# Substitutions in a nanobody designed against a Bacteroidota STAS domain protein

The starting design is a 113-residue nanobody (VHH) that sets all three complementarity-determining regions (CDRs) against its target, a STAS domain-containing protein from Bacteroidota. All structures and binding changes described here are computational predictions, not experimental observations.

Target sequence: MKIKNENILLVPSKIKGEKKINITLRNELTIYSIESVKDKIFDAVKDYEQIIFDIKDVKNMDLSFVQLLYSVKITADTLNKKISFNVNLSDDIKTLFTNSDLSKVLI

Starting design: QVQLQESGGGLVQPGGSLRLSCAASGTGNTILMMGWYRQAPGKERELVASIALGGNTNYAESVEGRFTISRDNVKNTLYLQMNSLKPEDTAMYYCRDIFSDSWGQGTQVTVSS

The two are predicted to dock like this:
């Protein structure tokens, strides 16, 4: 039985009055996982003043998830929220972007 | 941590072309999306074009069909080919690693007769 949050971990700051949240994204970051994480991410952007993403230990990632992250970035900027991204993708994942023809999905 | 250095700006006549380059160096984060922004005197900085790691691009309406963004993932270099330049393209052009909010120092593009 898989835990529904294996791709996302949300850790609010424990300091009272500090509206800061750390969001770890890992494992499967693709079109197949967007629905399970997107509402949690956008709720965090609404509810917090500072949002820090750590993107690591990624086993799969596609362009659809990058587009989600861009939408999150634009939303946070529009709302004048502090948002940052620490992105550490393995060479295997970077190779998926290089070797896969993601343009065929968009044509 | 990422360092961005633009080059390729200059003075050009209307209808001319320029190619901007942005070398990205440093360690750490994977660069998921890069962009070119510009700021004319007295105006806000605006997105000109962006490109994701997988090659997907987006362009401001004012430059679509004239400018082409591209990216060399081996060299970690971002390019902007600017054709059919107009006086309204005159601005300081900045390279950005979008997700880290890292900016270059900018390169001036001036289009005048």

Residues are numbered sequentially along each chain, not by an antibody scheme. In CDR1, binder Asn29, Thr30 and Leu32 lie along the target strand around Val87, and binder Met33 rests on target Tyr70. In CDR2, binder Leu53 and Asn56 meet target Phe97 and Leu63, respectively. In CDR3, binder Ile98 and Phe99 sit against the target helix bearing Tyr70. Binder Asp101 forms a salt bridge with target Lys73, which also lies near the like-charged binder Arg96.

Each trial makes one change to the baseline, the best design up to that point.

## Trial 1: F99Y

F99Y, within CDR3 of the binder, is predicted to strongly disfavor binding to the target. Binder Phe99 nestles against target Leu69, Tyr70 and Phe85, whereas the tyrosine variant cannot be placed reliably on the target. Tyrosine adds only a hydroxyl, so this nonpolar site may lack room or a hydrogen-bond partner for it. The starting design remains the baseline.

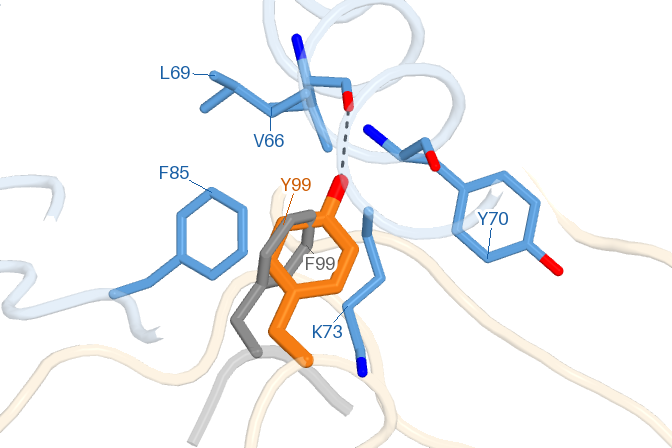
F99Y beside target Leu69, Tyr70 and Phe85, with the old side chain in gray, the new one in orange and target residues in blue. Throughout, dashed lines are the polar contacts of just the one model drawn; the discussion ignores those that don't recur across predictions.

## Trial 2: L32W

The predicted verdict on L32W is greatly reduced binding. Binder Leu32 makes an aliphatic contact with target Val87, and with tryptophan no dependable complex emerges. The indole keeps the position hydrophobic but is probably too bulky for the space beside the strand. Leucine stays.

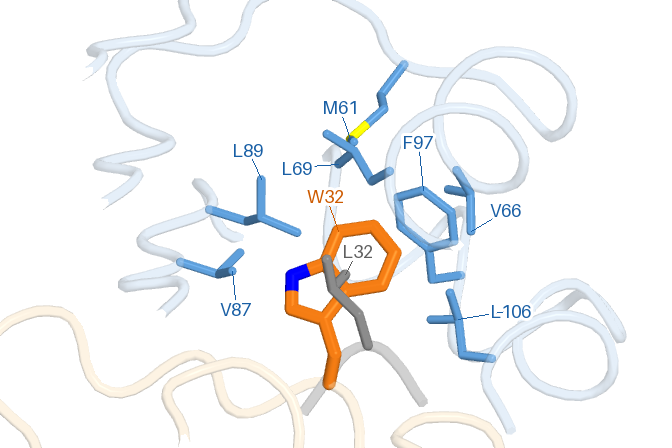
L32W among target Met61, Leu69, Val87 and Leu89.

## Trial 3: L32N

Swapping in L32N is expected to leave the nanobody a far weaker binder. The leucine contact with target Val87 gives way to an uncertain binding arrangement. Asparagine is close to leucine in size, which suggests that polarity is the difficulty: an amide is costly to remove from water without new hydrogen bonds. The change is dropped.

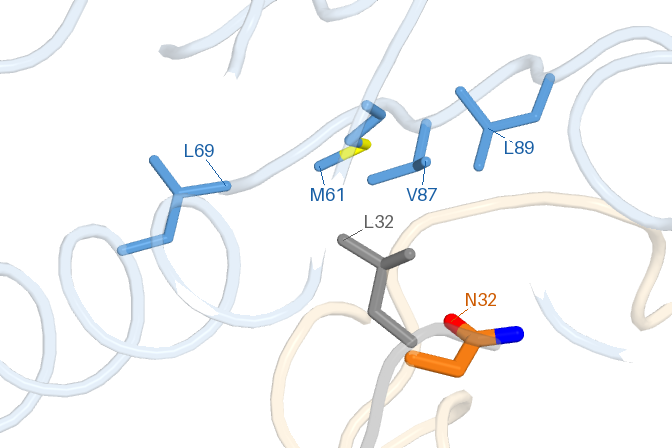
L32N laid onto the baseline pose, near target Met61, Leu69, Val87 and Leu89.

## Trial 4: T30R

Compared with the baseline, T30R is computed to be far worse. Binder Thr30 shares a backbone-to-backbone hydrogen bond with target Val87, hydrogen-bonds to the backbone of target Leu89, and lies against both residues and target Lys94. The arginine variant has no well-defined placement. A long, positive side chain plausibly disturbs this close fit and may be repelled by the lysine. Threonine is retained.

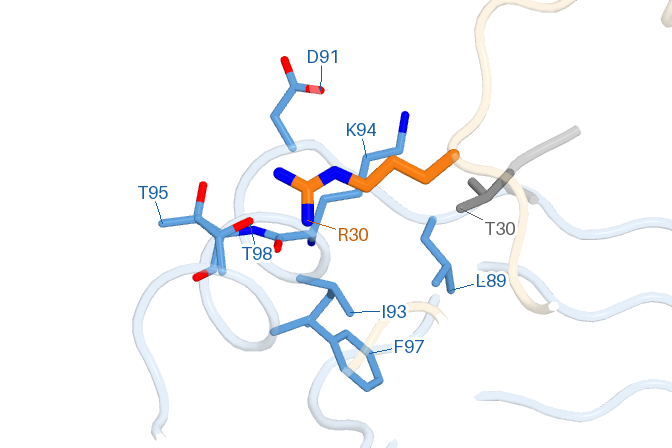
R30 of the T30R variant laid onto the baseline pose, near target Leu89, Lys94 and Phe97.

## Trial 5: L53I

With L53I, predicted binding improves. This CDR2 residue leans on target Phe97 both before and after the change, so the contacts alone do not explain the gain. Isoleucine branches nearer the backbone and may present a better-fitting surface to the aromatic ring. L53I enters the baseline.

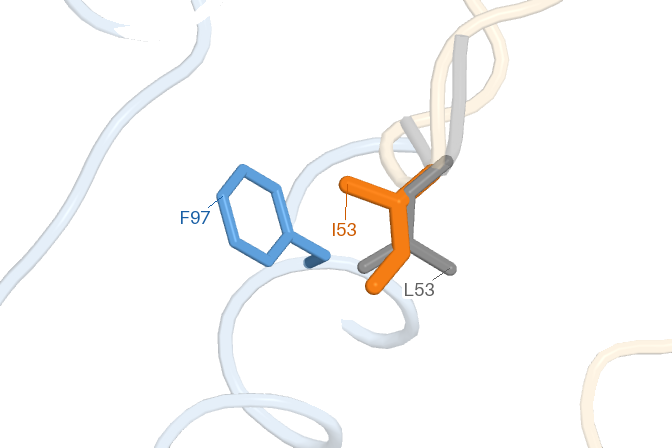
L53I next to target Phe97.

## Trial 6: G54Y

G54Y weakens the modelled affinity for the target. Binder Gly54 in CDR2 only grazes target Phe97, while tyrosine contacts target Met61, Asp62, Leu63 and Phe97 and hydrogen-bonds to the Met61 backbone. These added contacts do not account for the loss, although fitting a rigid ring here might cost more than it returns. The baseline is unchanged.

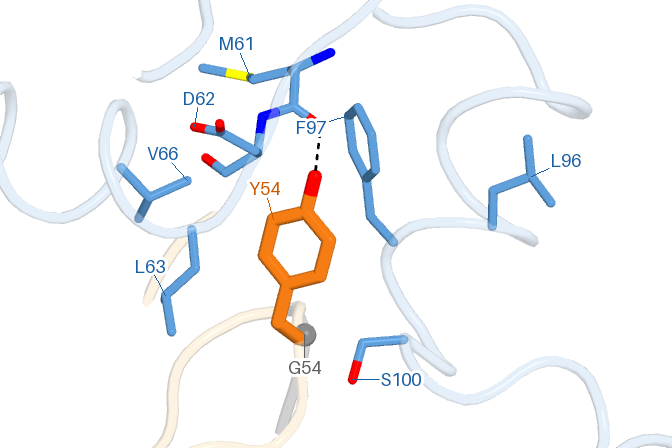
G54Y with target Met61, Asp62, Leu63 and Phe97.

## Trial 7: G55K

G55K, within CDR2, has a roughly neutral influence on predicted binding. Neither glycine nor lysine keeps a persistent contact with the target. The added charge probably stays in solvent, where it contributes little. The change is not carried forward.

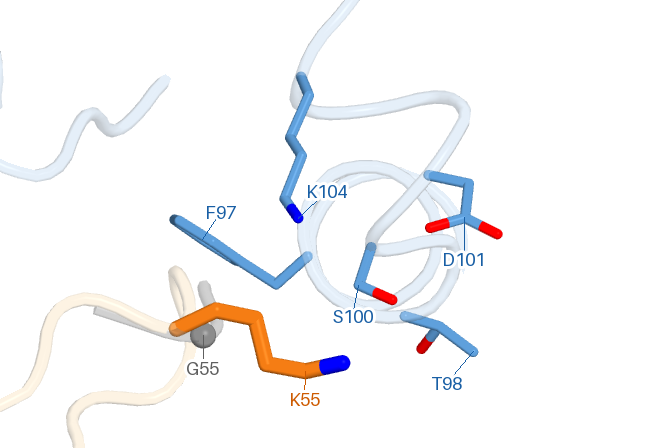
G55K shown with target Phe97, Thr98, Asp101 and Lys104.

## Trial 8: T30Y

For T30Y, the computed verdict is sharply reduced binding. Tyrosine still touches target Leu89 and Lys94, but it loses threonine's packing against target Val87 and the hydrogen bonds to the Val87 and Leu89 backbone. Neighboring binder Asn29 also loses its hydrogen bond to target Val87. The large ring appears to loosen CDR1 from the strand, and the change is discarded.

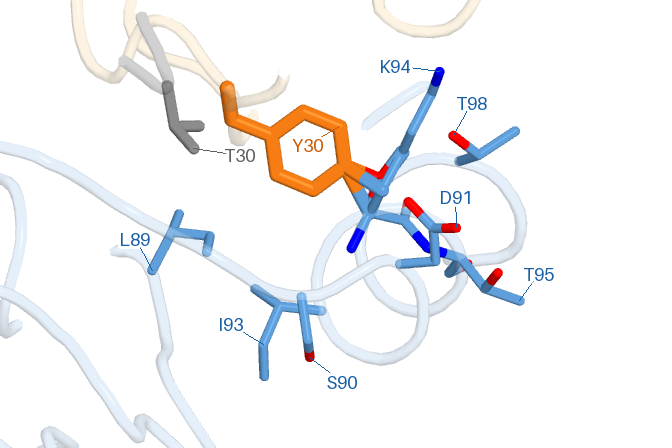
T30Y near target Leu89, Ile93 and Lys94.

## Trial 9: N56A

Introducing N56A is predicted to make the nanobody a stronger binder. Binder Asn56 in CDR2 lies against target Leu63, whereas alanine has no lasting target contact in this variant. The benefit may come from removing a polar amide from beside a hydrophobic side chain. N56A joins L53I in the baseline.

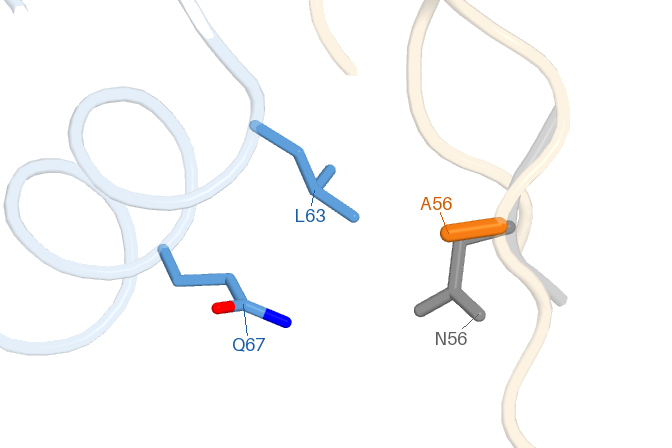
N56A with target Leu63 and Gln67.

## Trial 10: G54M

Set against the baseline, G54M is computed to be better. Where binder Gly54 merely brushes target Phe97, methionine settles against target Asp62, Leu63, Val66 and Phe97. Tyrosine reaches much the same patch in trial 6 yet fares worse, so filling the space is not sufficient. A flexible, nonpolar chain may adapt to it better than a ring, although the two baselines also differ at binder position 56. The baseline becomes L53I+G54M+N56A.

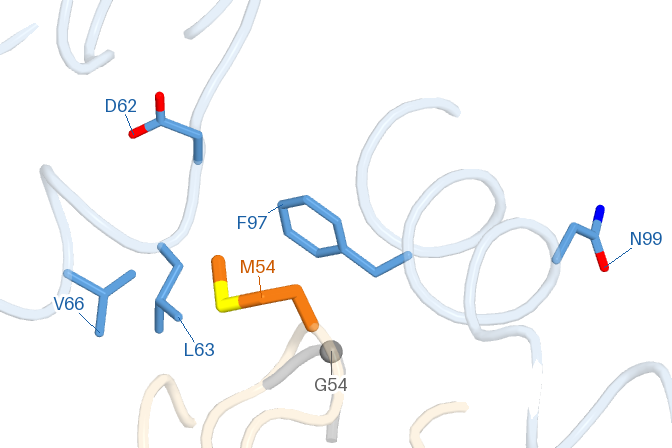
G54M among target Asp62, Leu63, Val66 and Phe97.

## Trial 11: N29W

With N29W, modelled binding weakens. In the current baseline, binder Asn29 hydrogen-bonds to the backbone of target Phe85 and Val87 and rests against target Asn86. Tryptophan keeps only a glancing contact with Val87. A compact amide, able to both donate and accept hydrogen bonds, seems better matched to exposed strand backbone than an indole. Asparagine stays.

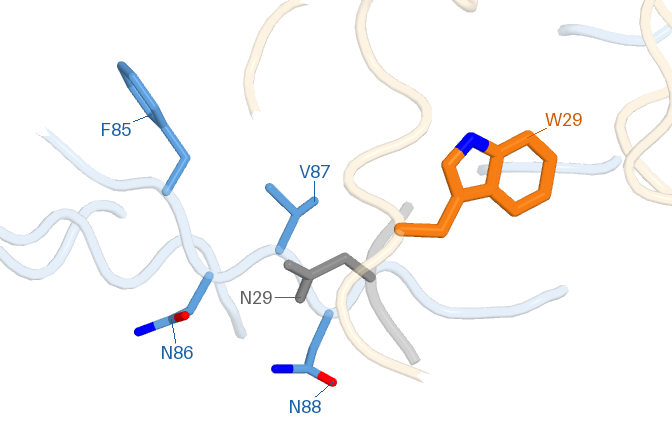
N29W alongside target Phe85, Asn86, Val87 and Asn88.

## Trial 12: T30I

T30I greatly lowers the expected affinity for the target. Isoleucine keeps the contacts with target Leu89 and Lys94 but gives up the Val87 packing and both of threonine's hydrogen bonds. The nanobody shifts, binder Gly28 gains a backbone hydrogen bond to target Lys94, and binder Asn29 no longer rests on target Asn86. Because isoleucine is branched like threonine, the result points to the missing hydroxyl or the extra bulk. The change is not kept.

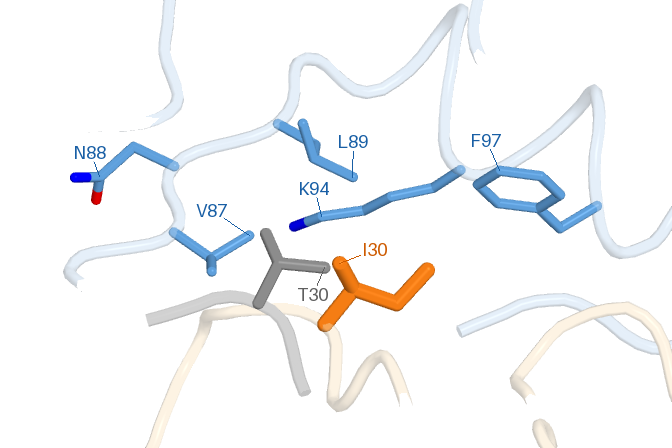
T30I with target Val87, Leu89 and Lys94.

## Trial 13: I98P

I98P, within CDR3, is predicted to heavily disfavor binding. Proline touches target Tyr70 as isoleucine does, but the nanobody repositions: binder Met33 loses its contact with target Tyr70, and binder Phe99 loses the one it makes with target Lys73 in the current baseline. Proline restricts the backbone and lacks an amide hydrogen, so it probably reshapes the loop. Isoleucine is retained.

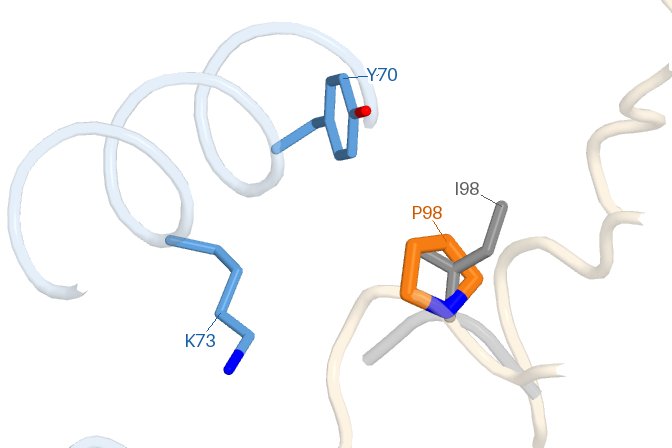
I98P beside target Tyr70 and Lys73.

## Trial 14: T30F

The modelled verdict on T30F is reduced binding. Phenylalanine contacts target Leu89 and Lys94 and newly reaches target Phe97. Threonine's hydrogen bonds and its contact with target Val87 disappear, as does the packing of binder Asn29 against target Asn86. The new aromatic contact may explain why the loss is milder than with tyrosine or isoleucine. The baseline stands.

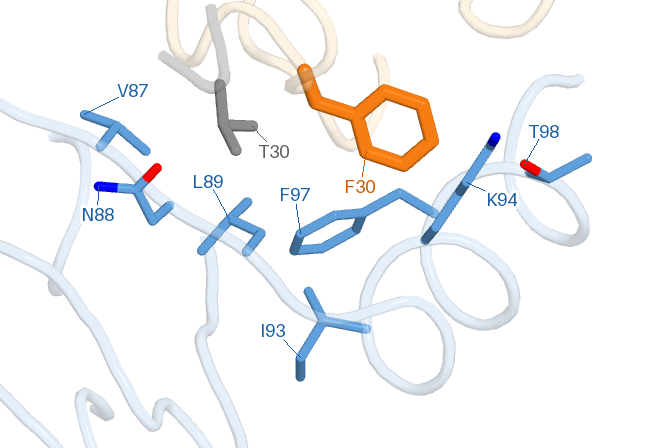
T30F among target Val87, Leu89, Lys94 and Phe97.

## Trial 15: L32R

Swapping in L32R is expected to yield a much weaker binder. Binder Leu32 sits against target Val87, and with arginine there the model finds no trustworthy docking. Burying a long, charged side chain on this nonpolar surface is likely to be costly. Together with the tryptophan and asparagine results, this suggests limits on both size and polarity, and leucine stays.

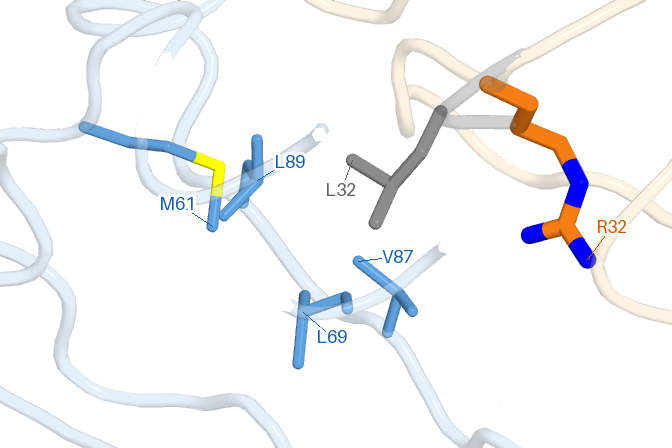
L32R laid onto the baseline pose, near target Met61, Leu69, Val87 and Leu89.

## Trial 16: F99D

Relative to the baseline, F99D is predicted to be far worse. Binder Phe99 contacts target Leu69, Tyr70, Lys73 and Phe85, whereas the aspartate variant has no reliable bound position. Any attraction to the lysine apparently cannot repay the loss of the ring and the placement of a charge among hydrophobic groups. The change is dropped.

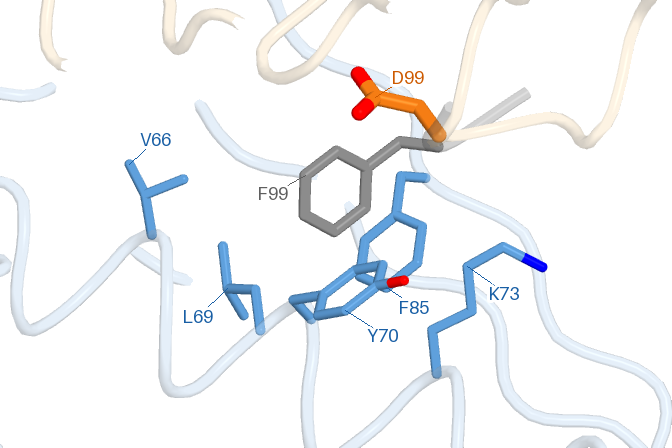
F99D with target Leu69, Tyr70, Lys73 and Phe85.

## Trial 17: T30Q

With T30Q, computed binding weakens. Glutamine preserves the backbone pairing with target Val87 and the packing against target Val87, Leu89 and Lys94, but the hydrogen bond to the Leu89 backbone is absent. No replacement tried here shows that bond, which suggests that threonine's short reach and hydroxyl are particularly suited to making it. Threonine is kept.

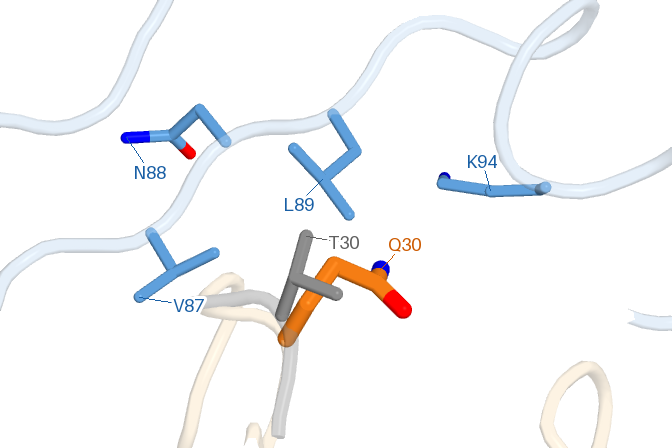
T30Q beside target Val87, Asn88, Leu89 and Lys94.

## Trial 18: F99N

F99N severely weakens the predicted affinity for the target. The ring's contacts with target Leu69, Tyr70, Lys73 and Phe85 give way to a complex too uncertain to interpret. Asparagine is neutral, so charge alone is unlikely to explain the aspartate result. All three replacements are consistent with a site that prefers a wholly nonpolar ring, and phenylalanine stays.

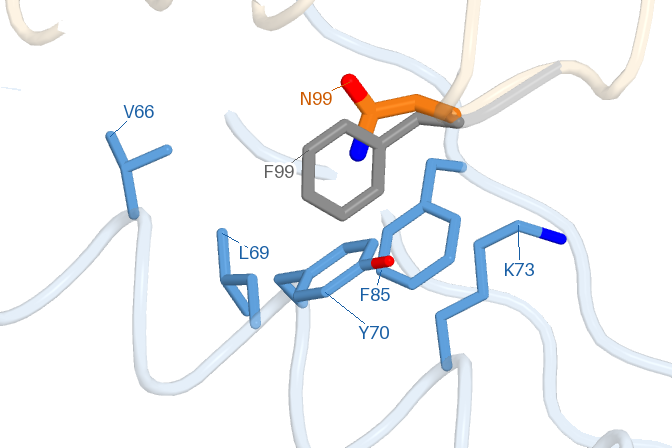
F99N laid onto the baseline pose, near target Leu69, Tyr70, Lys73 and Phe85.

## Final design and what the predictions favor

The best design is L53I+G54M+N56A, which is predicted to bind far better than the starting design. All three changes lie in CDR2. Its interface is modelled with confidence, and in this complex binder Ala56 does touch target Leu63.

Final design: QVQLQESGGGLVQPGGSLRLSCAASGTGNTILMMGWYRQAPGKERELVASIAIMGATNYAESVEGRFTISRDNVKNTLYLQMNSLKPEDTAMYYCRDIFSDSWGQGTQVTVSS

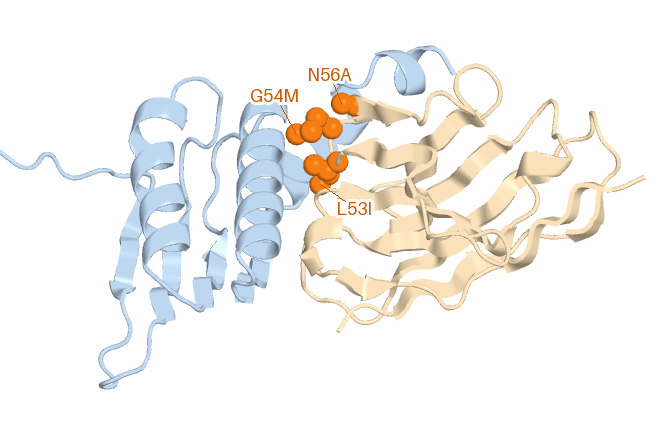
The whole final complex, with the target in pale blue, the binder in pale orange and the side chains of L53I+G54M+N56A as orange spheres.

Along the target segment from Phe85 to Leu89, the predictions favor compact polar residues that hydrogen-bond to backbone, namely binder Asn29 and Thr30, with a medium-sized aliphatic side chain at binder position 32. Against the target helix bearing Leu69, Tyr70 and Lys73, they favor the nonpolar ring of binder Phe99, with Ile98 beside it. The contact of binder Met33 and the salt bridge of binder Asp101 persist, but neither position is varied.

Around target Leu63, Val66 and Phe97, the predictions favor nonpolar, nonaromatic side chains: isoleucine at binder position 53, flexible methionine at 54 and small alanine at 56. Lysine at binder position 55 makes little difference. The binder substitutions to avoid, on these predictions, are large rings at 29, 32 and 54, anything larger than threonine at 30, polar or charged groups at 32 and 99, and proline at 98.